# Tuning a nanobody against replication restart protein PriB

Our target is PriB, a bacterial protein that helps restart stalled DNA replication. The site we are looking at combines a short helical stretch, neighbouring strands and the loop near the end of the chain.

Here is the target sequence: MVTTNRLVLSGTVCKTPVRKVSPSGIPHCQFVLEHRSTQQEAGFSRQTWCRMPIVVSGQQSQALTHSITVGSQLTVEGFISCHQGRNGLNKLVLHAEQIEFIDSGD

And here is the starting nanobody: EVQLVESGGGVVQPGGSLRLSCAASGFTISSYHMYWYRQAAGIERELIASISVFGSIYYVDSVKGRFTISRDNSENTMYLQMNSLRAEDTGLYYCAAIPPRRVSLSDIKIYWGQGTLVTVSS

This is the structural model for those sequences.
Amino acid sequence: MVTTNRLVLSGTVCKTPVRKVSPSGIPHCQFVLEHRSTQQEAGFSRQTWCRMPIVVSGQQSQALTHSITVGSQLTVEGFISCHQGRNGLNKLVLHAEQIEFIDSGD
Amino acid sequence: EVQLVESGGGVVQPGGSLRLSCAASGFTISSYHMYWYRQAAGIERELIASISVFGSIYYVDSVKGRFTISRDNSENTMYLQMNSLRAEDTGLYYCAAIPPRRVSLSDIKIYWGQGTLVTVSS
Repeated sequence: MVTTNRLVLSGTVCKTPVRKVSPSGIPHCQFVLEHRSTQQEAGFSRQTWCRMPIVVSGQQSQALTHSITVGSQLTVEGFISCHQGRNGLNKLVLHAEQIEFIDSGD
Repeated sequence: EVQLVESGGGVVQPGGSLRLSCAASGFTISSYHMYWYRQAAGIERELIASISVFGSIYYVDSVKGRFTISRDNSENTMYLQMNSLRAEDTGLYYCAAIPPRRVSLSDIKIYWGQGTLVTVSS
């Protein structure tokens, strides 16, 4: 049975992280990662971009999330899931399992 | 080996000031996320301030405007300047470090100092 669900995305945090505690007492930190890159597809260059909602869940993870601000450059790895958003429309969320802070250099 | 040693705690009157130091060895302080926590008796340890590897600073609401976090990379030391101290600031103050490289959120390793005691009493 296939169980793989893994996404790796690099980008810049473009919205101030929002912190919430679920009814079960689990803390969450939610932010948005903006990705922009040029990719090769079918022999041609394609400019790509997206804004991916990220959630970091669990008490142990919350200390690290205080180091995440707008402008932070990150690589986030985890699994994706759709969540029912406003008006019943689904939105895709990346549930973080690993985070790397990227030194921008310049 | 990573080590953190806090100093500068003591007894001070309400309204007074203290400056805490966190001396780091075994790593360069500017390459880790750095944190100050405090723990009052009978209460869980709480995060009060942090400075990221890129210099972004966070304060919990109860200390904003009174406490200032900073670091001196040449001394490999982080500081917490605490002003306008109140009785509720009494507690054991810890510094902590988290490496910024590939961090597994299910198994975060936090390096802790042993703490320095701050007592605010009249």

Every structure and every effect on binding described here is computed, not measured. Residues are numbered sequentially along each chain, without an antibody numbering scheme.

At the outset, the binder's CDR3 loop makes backbone hydrogen bonds along target Glu97, Ile99 and Phe101. Its CDR1 and CDR2 loops meet the helix around target Ala63, His66 and Ser67, and also reach Phe101. All edits are in the binder, and each design is built on, and compared with, the best design so far.

1. We begin with Tyr58Pro, and predicted binding is reduced. The tyrosine, in CDR2, rests against target His66, whereas the proline design cannot be placed reliably on PriB. Proline removes the aromatic ring and constrains the backbone, and either could be responsible. We keep the starting design.

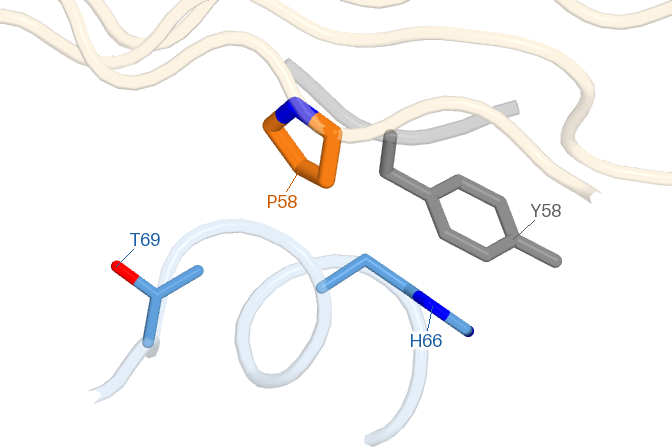
Tyr58Pro beside target His66 and Thr69, with the old side chain in gray, the new one in orange and target residues in blue. These views use one predicted model apiece and draw its polar contacts as dashes; some don't hold up in repeat predictions, and the text doesn't count them.

2. With Pro100Ala/Ser104Asn, both in CDR3, predicted binding is improved. Alanine keeps proline's backbone hydrogen bond with target Phe101, and asparagine, like serine, only grazes target Glu97 and Gln98. Binder Arg102 even loses its packing against target Gln98, so the contacts do not explain the gain. Both edits are carried forward.

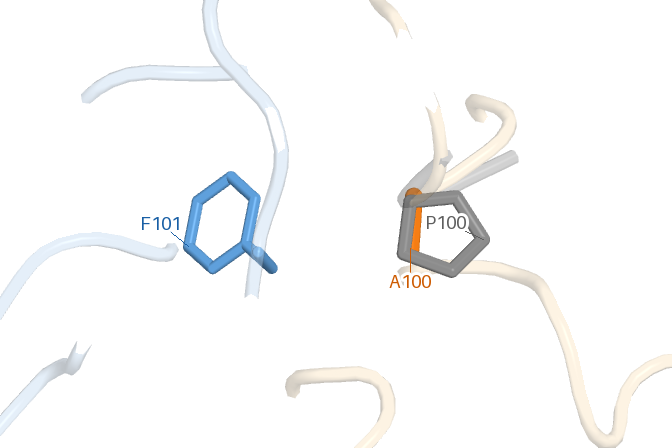
Pro100Ala next to target Phe101.

3. Next comes Tyr35Phe/Ser56Val/Tyr58Val, and the modelled interaction gets weaker. In CDR1, Tyr35 hydrogen-bonds to target Ser67 and the backbone of Ala63. Phenylalanine stays against Ala63 but has no hydroxyl to make those bonds. In CDR2, Val58 hardly reaches target His66, and position 56 remains at the fringe of target Thr69. The lost bonds and ring contact plausibly outweigh a hydrogen bond gained between binder His33 and target Ser67. We drop these edits.

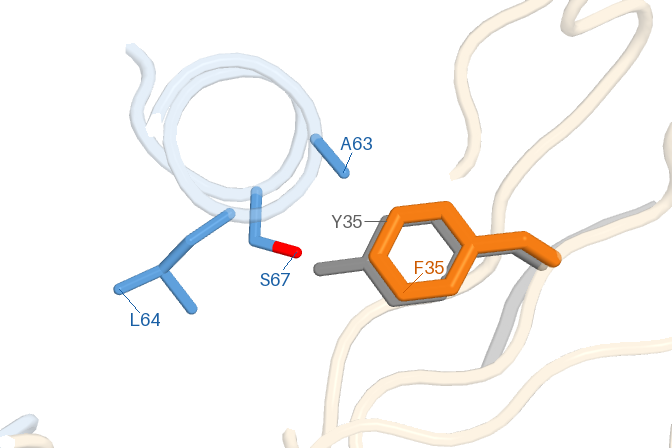
Tyr35Phe with target Ala63, Leu64 and Ser67.

4. The Ser31Gly/His33Leu/Ser52Asn design is expected to be a stronger binder. In CDR1, position 31 has no lasting contact either way, while Leu33 keeps histidine's contacts with target Ser67 and Phe101 and adds Leu64, a suitably nonpolar partner. In CDR2, Asn52 reaches farther than serine and hydrogen-bonds to the backbone of target Ser67. Binder Phe54 and Ala100 also gain packing, though Ser50 and Ile98 lose contacts with the target helix. This comparison alone cannot divide the credit, and all three edits go forward.

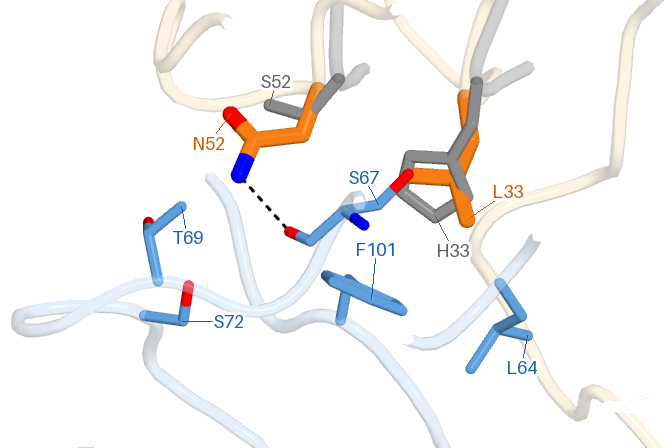
His33Leu/Ser52Asn among target Leu64, Ser67, Thr69, Ser72 and Phe101.

5. Now take Tyr35Asn/Leu105Lys/Ser106Gly: predicted binding is much weaker. No dependable arrangement of the complex emerges, so we reason from what is removed. Leu105, in CDR3, nestles among target Val56, Leu64, Ala96, Glu97 and Ile99, a largely nonpolar patch where burying lysine's charge would probably be costly. The design also gives up Tyr35's hold on the helix and Ser106's faint contact with target Gln60 and Glu97. None of these edits is kept.

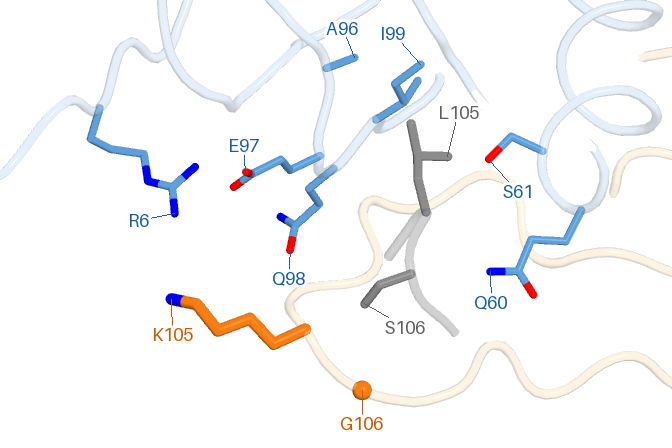
Leu105Lys/Ser106Gly, overlaid on the earlier design's pose, near target Gln60, Ser61, Ala96, Glu97 and Ile99.

6. Asn52Ser restores the starting residue, and predicted binding is greatly reduced. Serine only brushes target Ser67, without asparagine's hydrogen bond to its backbone, and binder Ser56 loses its packing against target Thr69. Because this edit stands alone, it shows that Asn52 matters here, probably because its amide spans a gap that serine cannot. Asn52 stays.

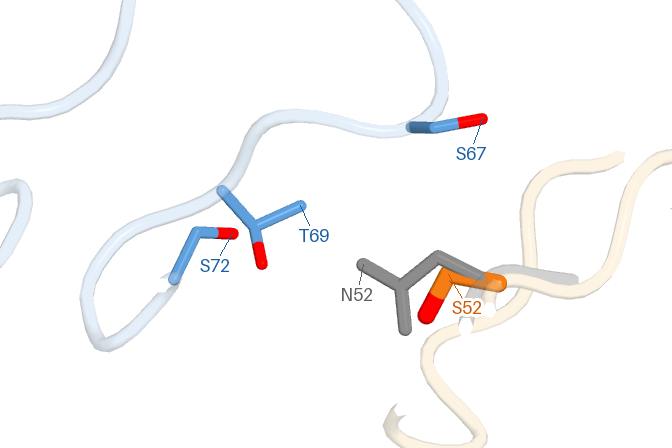
Asn52Ser with target Ser67, Thr69 and Ser72.

7. With Ser30Glu, in CDR1, the modelled interaction gets much weaker. Serine lies just within reach of target Asp103, and glutamate finds no steady partner. Elsewhere, CDR2 loses contacts with target Gln73 and Thr69, while CDR3 gains some with Glu100 and Phe101. Repulsion from PriB's acidic tail is possible, but the contacts do not clearly account for so large an effect. We keep serine.

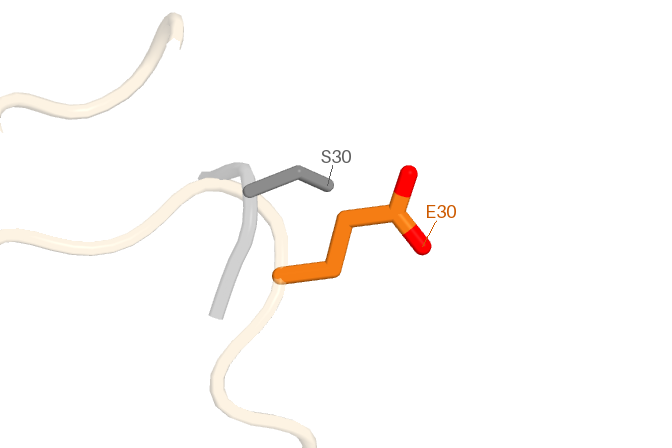
Ser30Glu, with no target residue close enough to be drawn.

8. Ala100Lys, in CDR3, gives weaker predicted binding. Alanine sits against target Phe101 and shares a backbone hydrogen bond with it. Lysine holds neither contact, and neighbouring binder Arg101 loses its salt bridge to target Glu100. Since proline and alanine both support the backbone bond, this position seems to suit a compact residue. Ala100 remains.

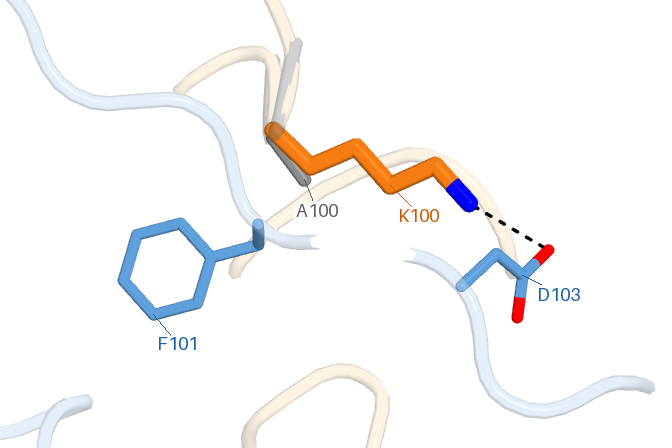
Ala100Lys near target Phe101 and Asp103.

9. The Ser50Ala/Tyr58Met/Ile108Ser design is expected to be a far weaker binder. Beforehand, Ser50 in CDR2 skims target His66 and Ser67, Tyr58 leans on His66, and Ile108 in CDR3 meets target Ser61. Afterwards, the binder's position is too uncertain for us to read contacts. Losing packing in two loops at once may be the cause, and we set these edits aside.

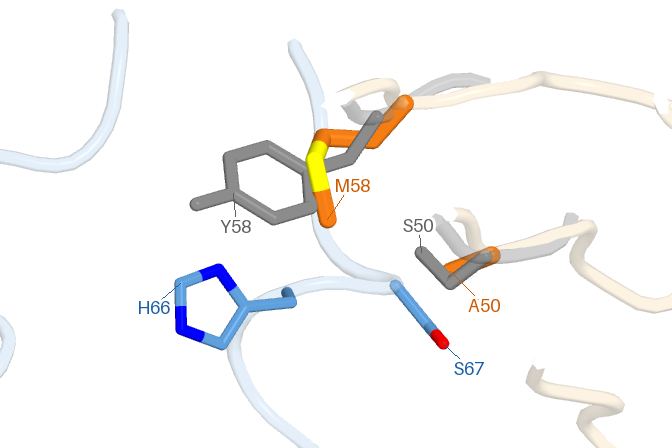
Ser50Ala/Tyr58Met beside target His66 and Ser67.

10. With Val103Ile, in CDR3, the modelled interaction gets stronger. Isoleucine retains valine's contact with target Leu64 and its backbone hydrogen bond with Ile99, and the larger side chain now presses against Ile99 and Phe101 as well. Fuller occupation of this hydrophobic patch apparently outweighs some losses: binder Leu33 and Leu105 no longer lie against target Leu64, and Tyr35 loses its bond to the backbone of target Ala63. Ile103 joins the best design so far.

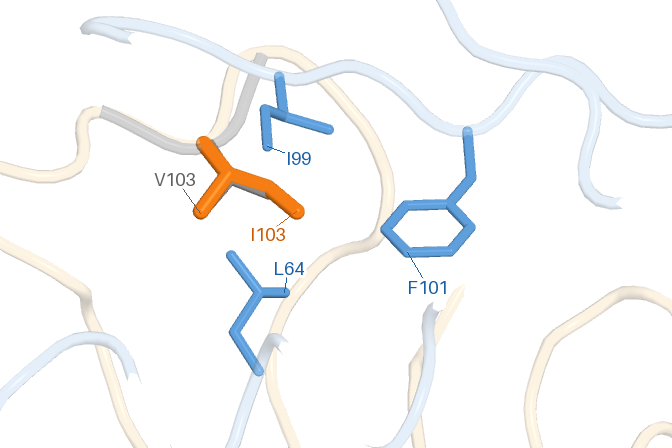
Val103Ile among target Leu64, Ile99 and Phe101.

11. For Leu33Ile/Ser50Arg/Phe54Trp, predicted binding is sharply reduced. Leu33 normally touches target Ser67 and Phe101, Ser50 lies near the helix, and Phe54 fits against target Ser72, Gln73, Phe101 and Ile102. The edited binder has no trustworthy placement. Two bulkier side chains and a differently branched one may crowd the interface, though we cannot single any out. The edits are discarded.

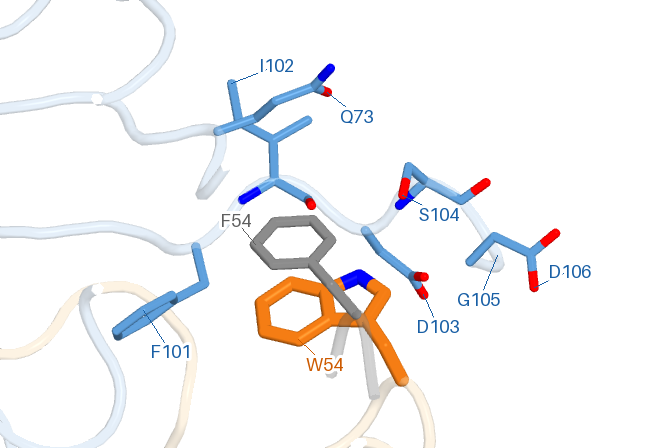
Phe54Trp with target Gln73 and the stretch from Phe101 to Asp106.

12. Tyr35Phe/Tyr58Arg makes predicted binding much weaker. Phe35 keeps contact with target Ala63 but loses the hydrogen bond to Ser67. Arg58 lies against target His66 and Thr69 and bonds to the His66 backbone, yet it also brings positive charge close to target Arg19. Among other shifts, binder Ser56 lets go of target Thr69. Repulsion and lost hydrogen bonds may outweigh the new contacts, and neither edit is kept.

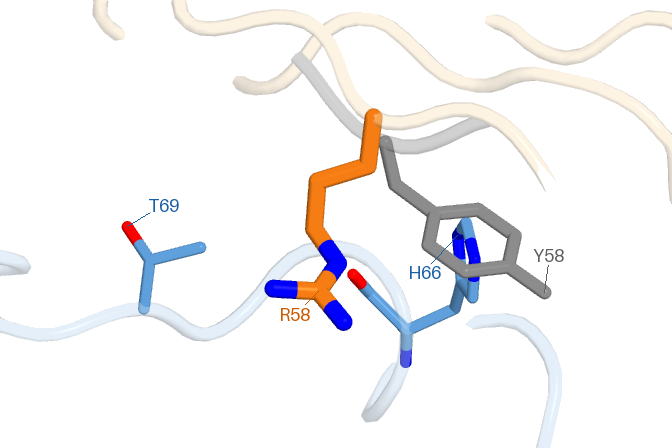
Tyr58Arg beside target His66 and Thr69.

13. We turn to Leu33Asn/Asn52Tyr/Ile103Gln, and the modelled interaction gets far weaker. The new contacts cannot be assigned with confidence. Polar amides replace the hydrophobic side chains at positions 33 and 103, both of which meet target Phe101, and a large ring replaces the amide that bonds to target Ser67. Any of these could disturb the fit. The best design so far stands.

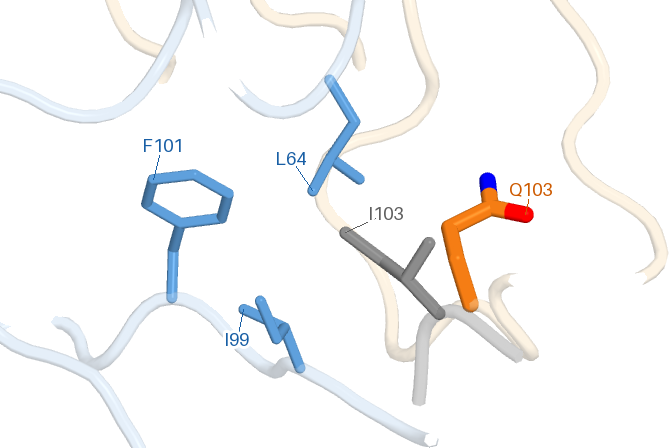
Ile103Gln with target Leu64, Ile99 and Phe101.

14. With Val53Ser/Ser56Phe, both in CDR2, predicted binding is reduced. Valine's packing against target Phe101 dwindles to a glancing contact with serine. Phe56 lies against target Ser67 and Thr69 but cannot make serine's hydrogen bond to Thr69. Between them, binder Phe54 loses target Gln73, Phe101 and Ile102, suggesting that the loop sits less snugly. We leave both edits behind.

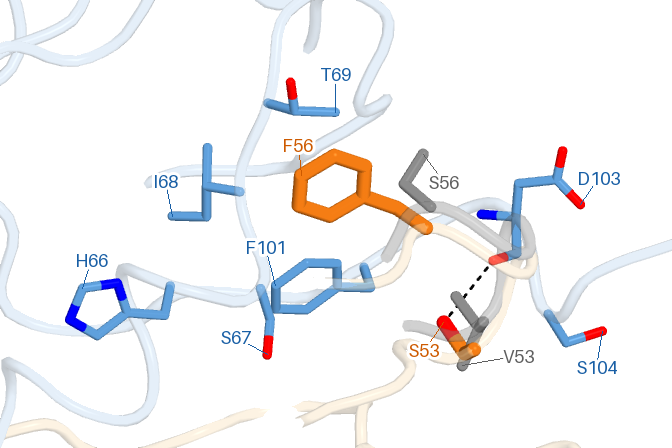
Val53Ser/Ser56Phe near target His66, Ser67, Thr69, Phe101 and Asp103.

15. The Tyr35Asn/Asn104Tyr design is expected to be a much weaker binder, and its position on PriB is unresolved. Asparagine is probably too short to reproduce Tyr35's contact with target Ala63 and hydrogen bond to Ser67. Binder Asn104 only skirts target Glu97, which makes position 35 the likelier cause, although a bulky ring in CDR3 could contribute. Neither edit goes forward.

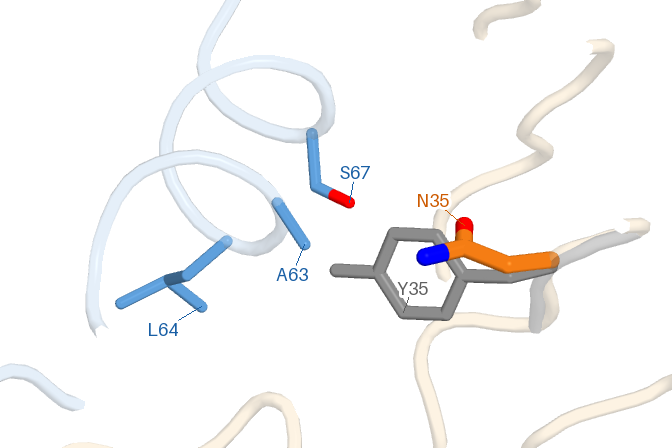
Tyr35Asn, overlaid on the earlier design's pose, with target Ala63, Leu64 and Ser67.

16. For Phe54Thr/Tyr58Thr, predicted binding is weaker. Phe54's broad contact with target Ser72, Gln73, Phe101 and Ile102 shrinks to light touches along PriB's tail. Thr58 trades packing against target His66 for a hydrogen bond to its backbone, and binder Val53 and Ala100 lose their packing against target Phe101. Small polar residues seem unable to replace this pair of rings, so we retain both aromatics.

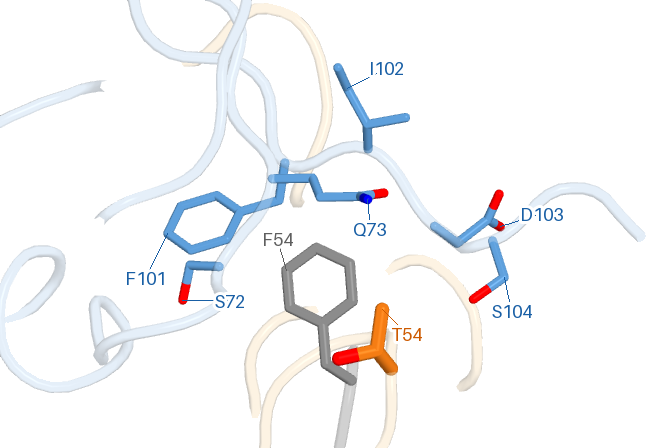
Phe54Thr with target Ser72, Gln73, Phe101, Ile102, Asp103 and Ser104.

The best design overall is therefore design 10, which carries Ser31Gly/His33Leu/Ser52Asn/Pro100Ala/Val103Ile/Ser104Asn. Its predicted binding is much stronger than that of the starting nanobody, and its interface is modelled with confidence.

Here is its sequence: EVQLVESGGGVVQPGGSLRLSCAASGFTISGYLMYWYRQAAGIERELIASINVFGSIYYVDSVKGRFTISRDNSENTMYLQMNSLRAEDTGLYYCAAIPARRINLSDIKIYWGQGTLVTVSS

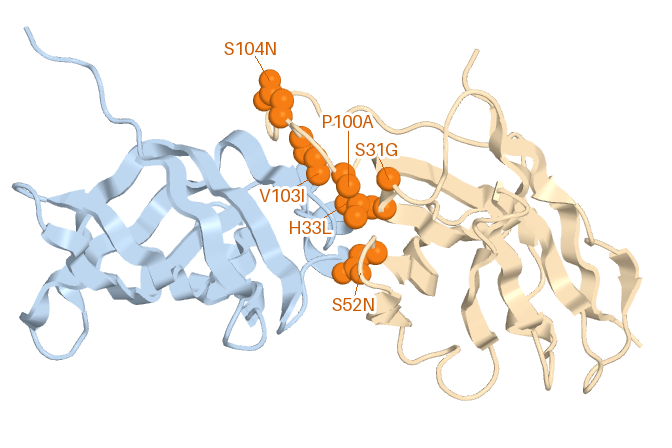
The whole final complex, with PriB in pale blue, the binder in pale orange and side chains that differ from the start as orange spheres.

So what does PriB want from a binder? The predictions favor a CDR3 whose backbone pairs with target Glu97, Ile99 and Phe101, with a compact residue at binder position 100, isoleucine at 103 and a hydrophobic side chain such as leucine at 105. Binder Leu33, Val53 and the aromatic Phe54 complete a nonpolar cluster around target Phe101, while Arg101 offers a salt bridge to target Glu100.

Around the helix, they favor hydrogen bonds with suitable reach, from binder Asn52 and Tyr35 to target Ser67 and from Ser56 to target Thr69, together with Tyr58's ring against target His66. The evidence is most direct at binder positions 30, 52, 58, 100 and 103, each edited alone; the rest comes from combined edits and modelled contacts.

The predictions disfavor glutamate at 30, serine at 52, proline at 58 and lysine at 100. More tentatively, they argue against putting polar or charged groups into the hydrophobic patch, shrinking the aromatic side chains, crowding CDR2, or placing positive charge near target Arg19.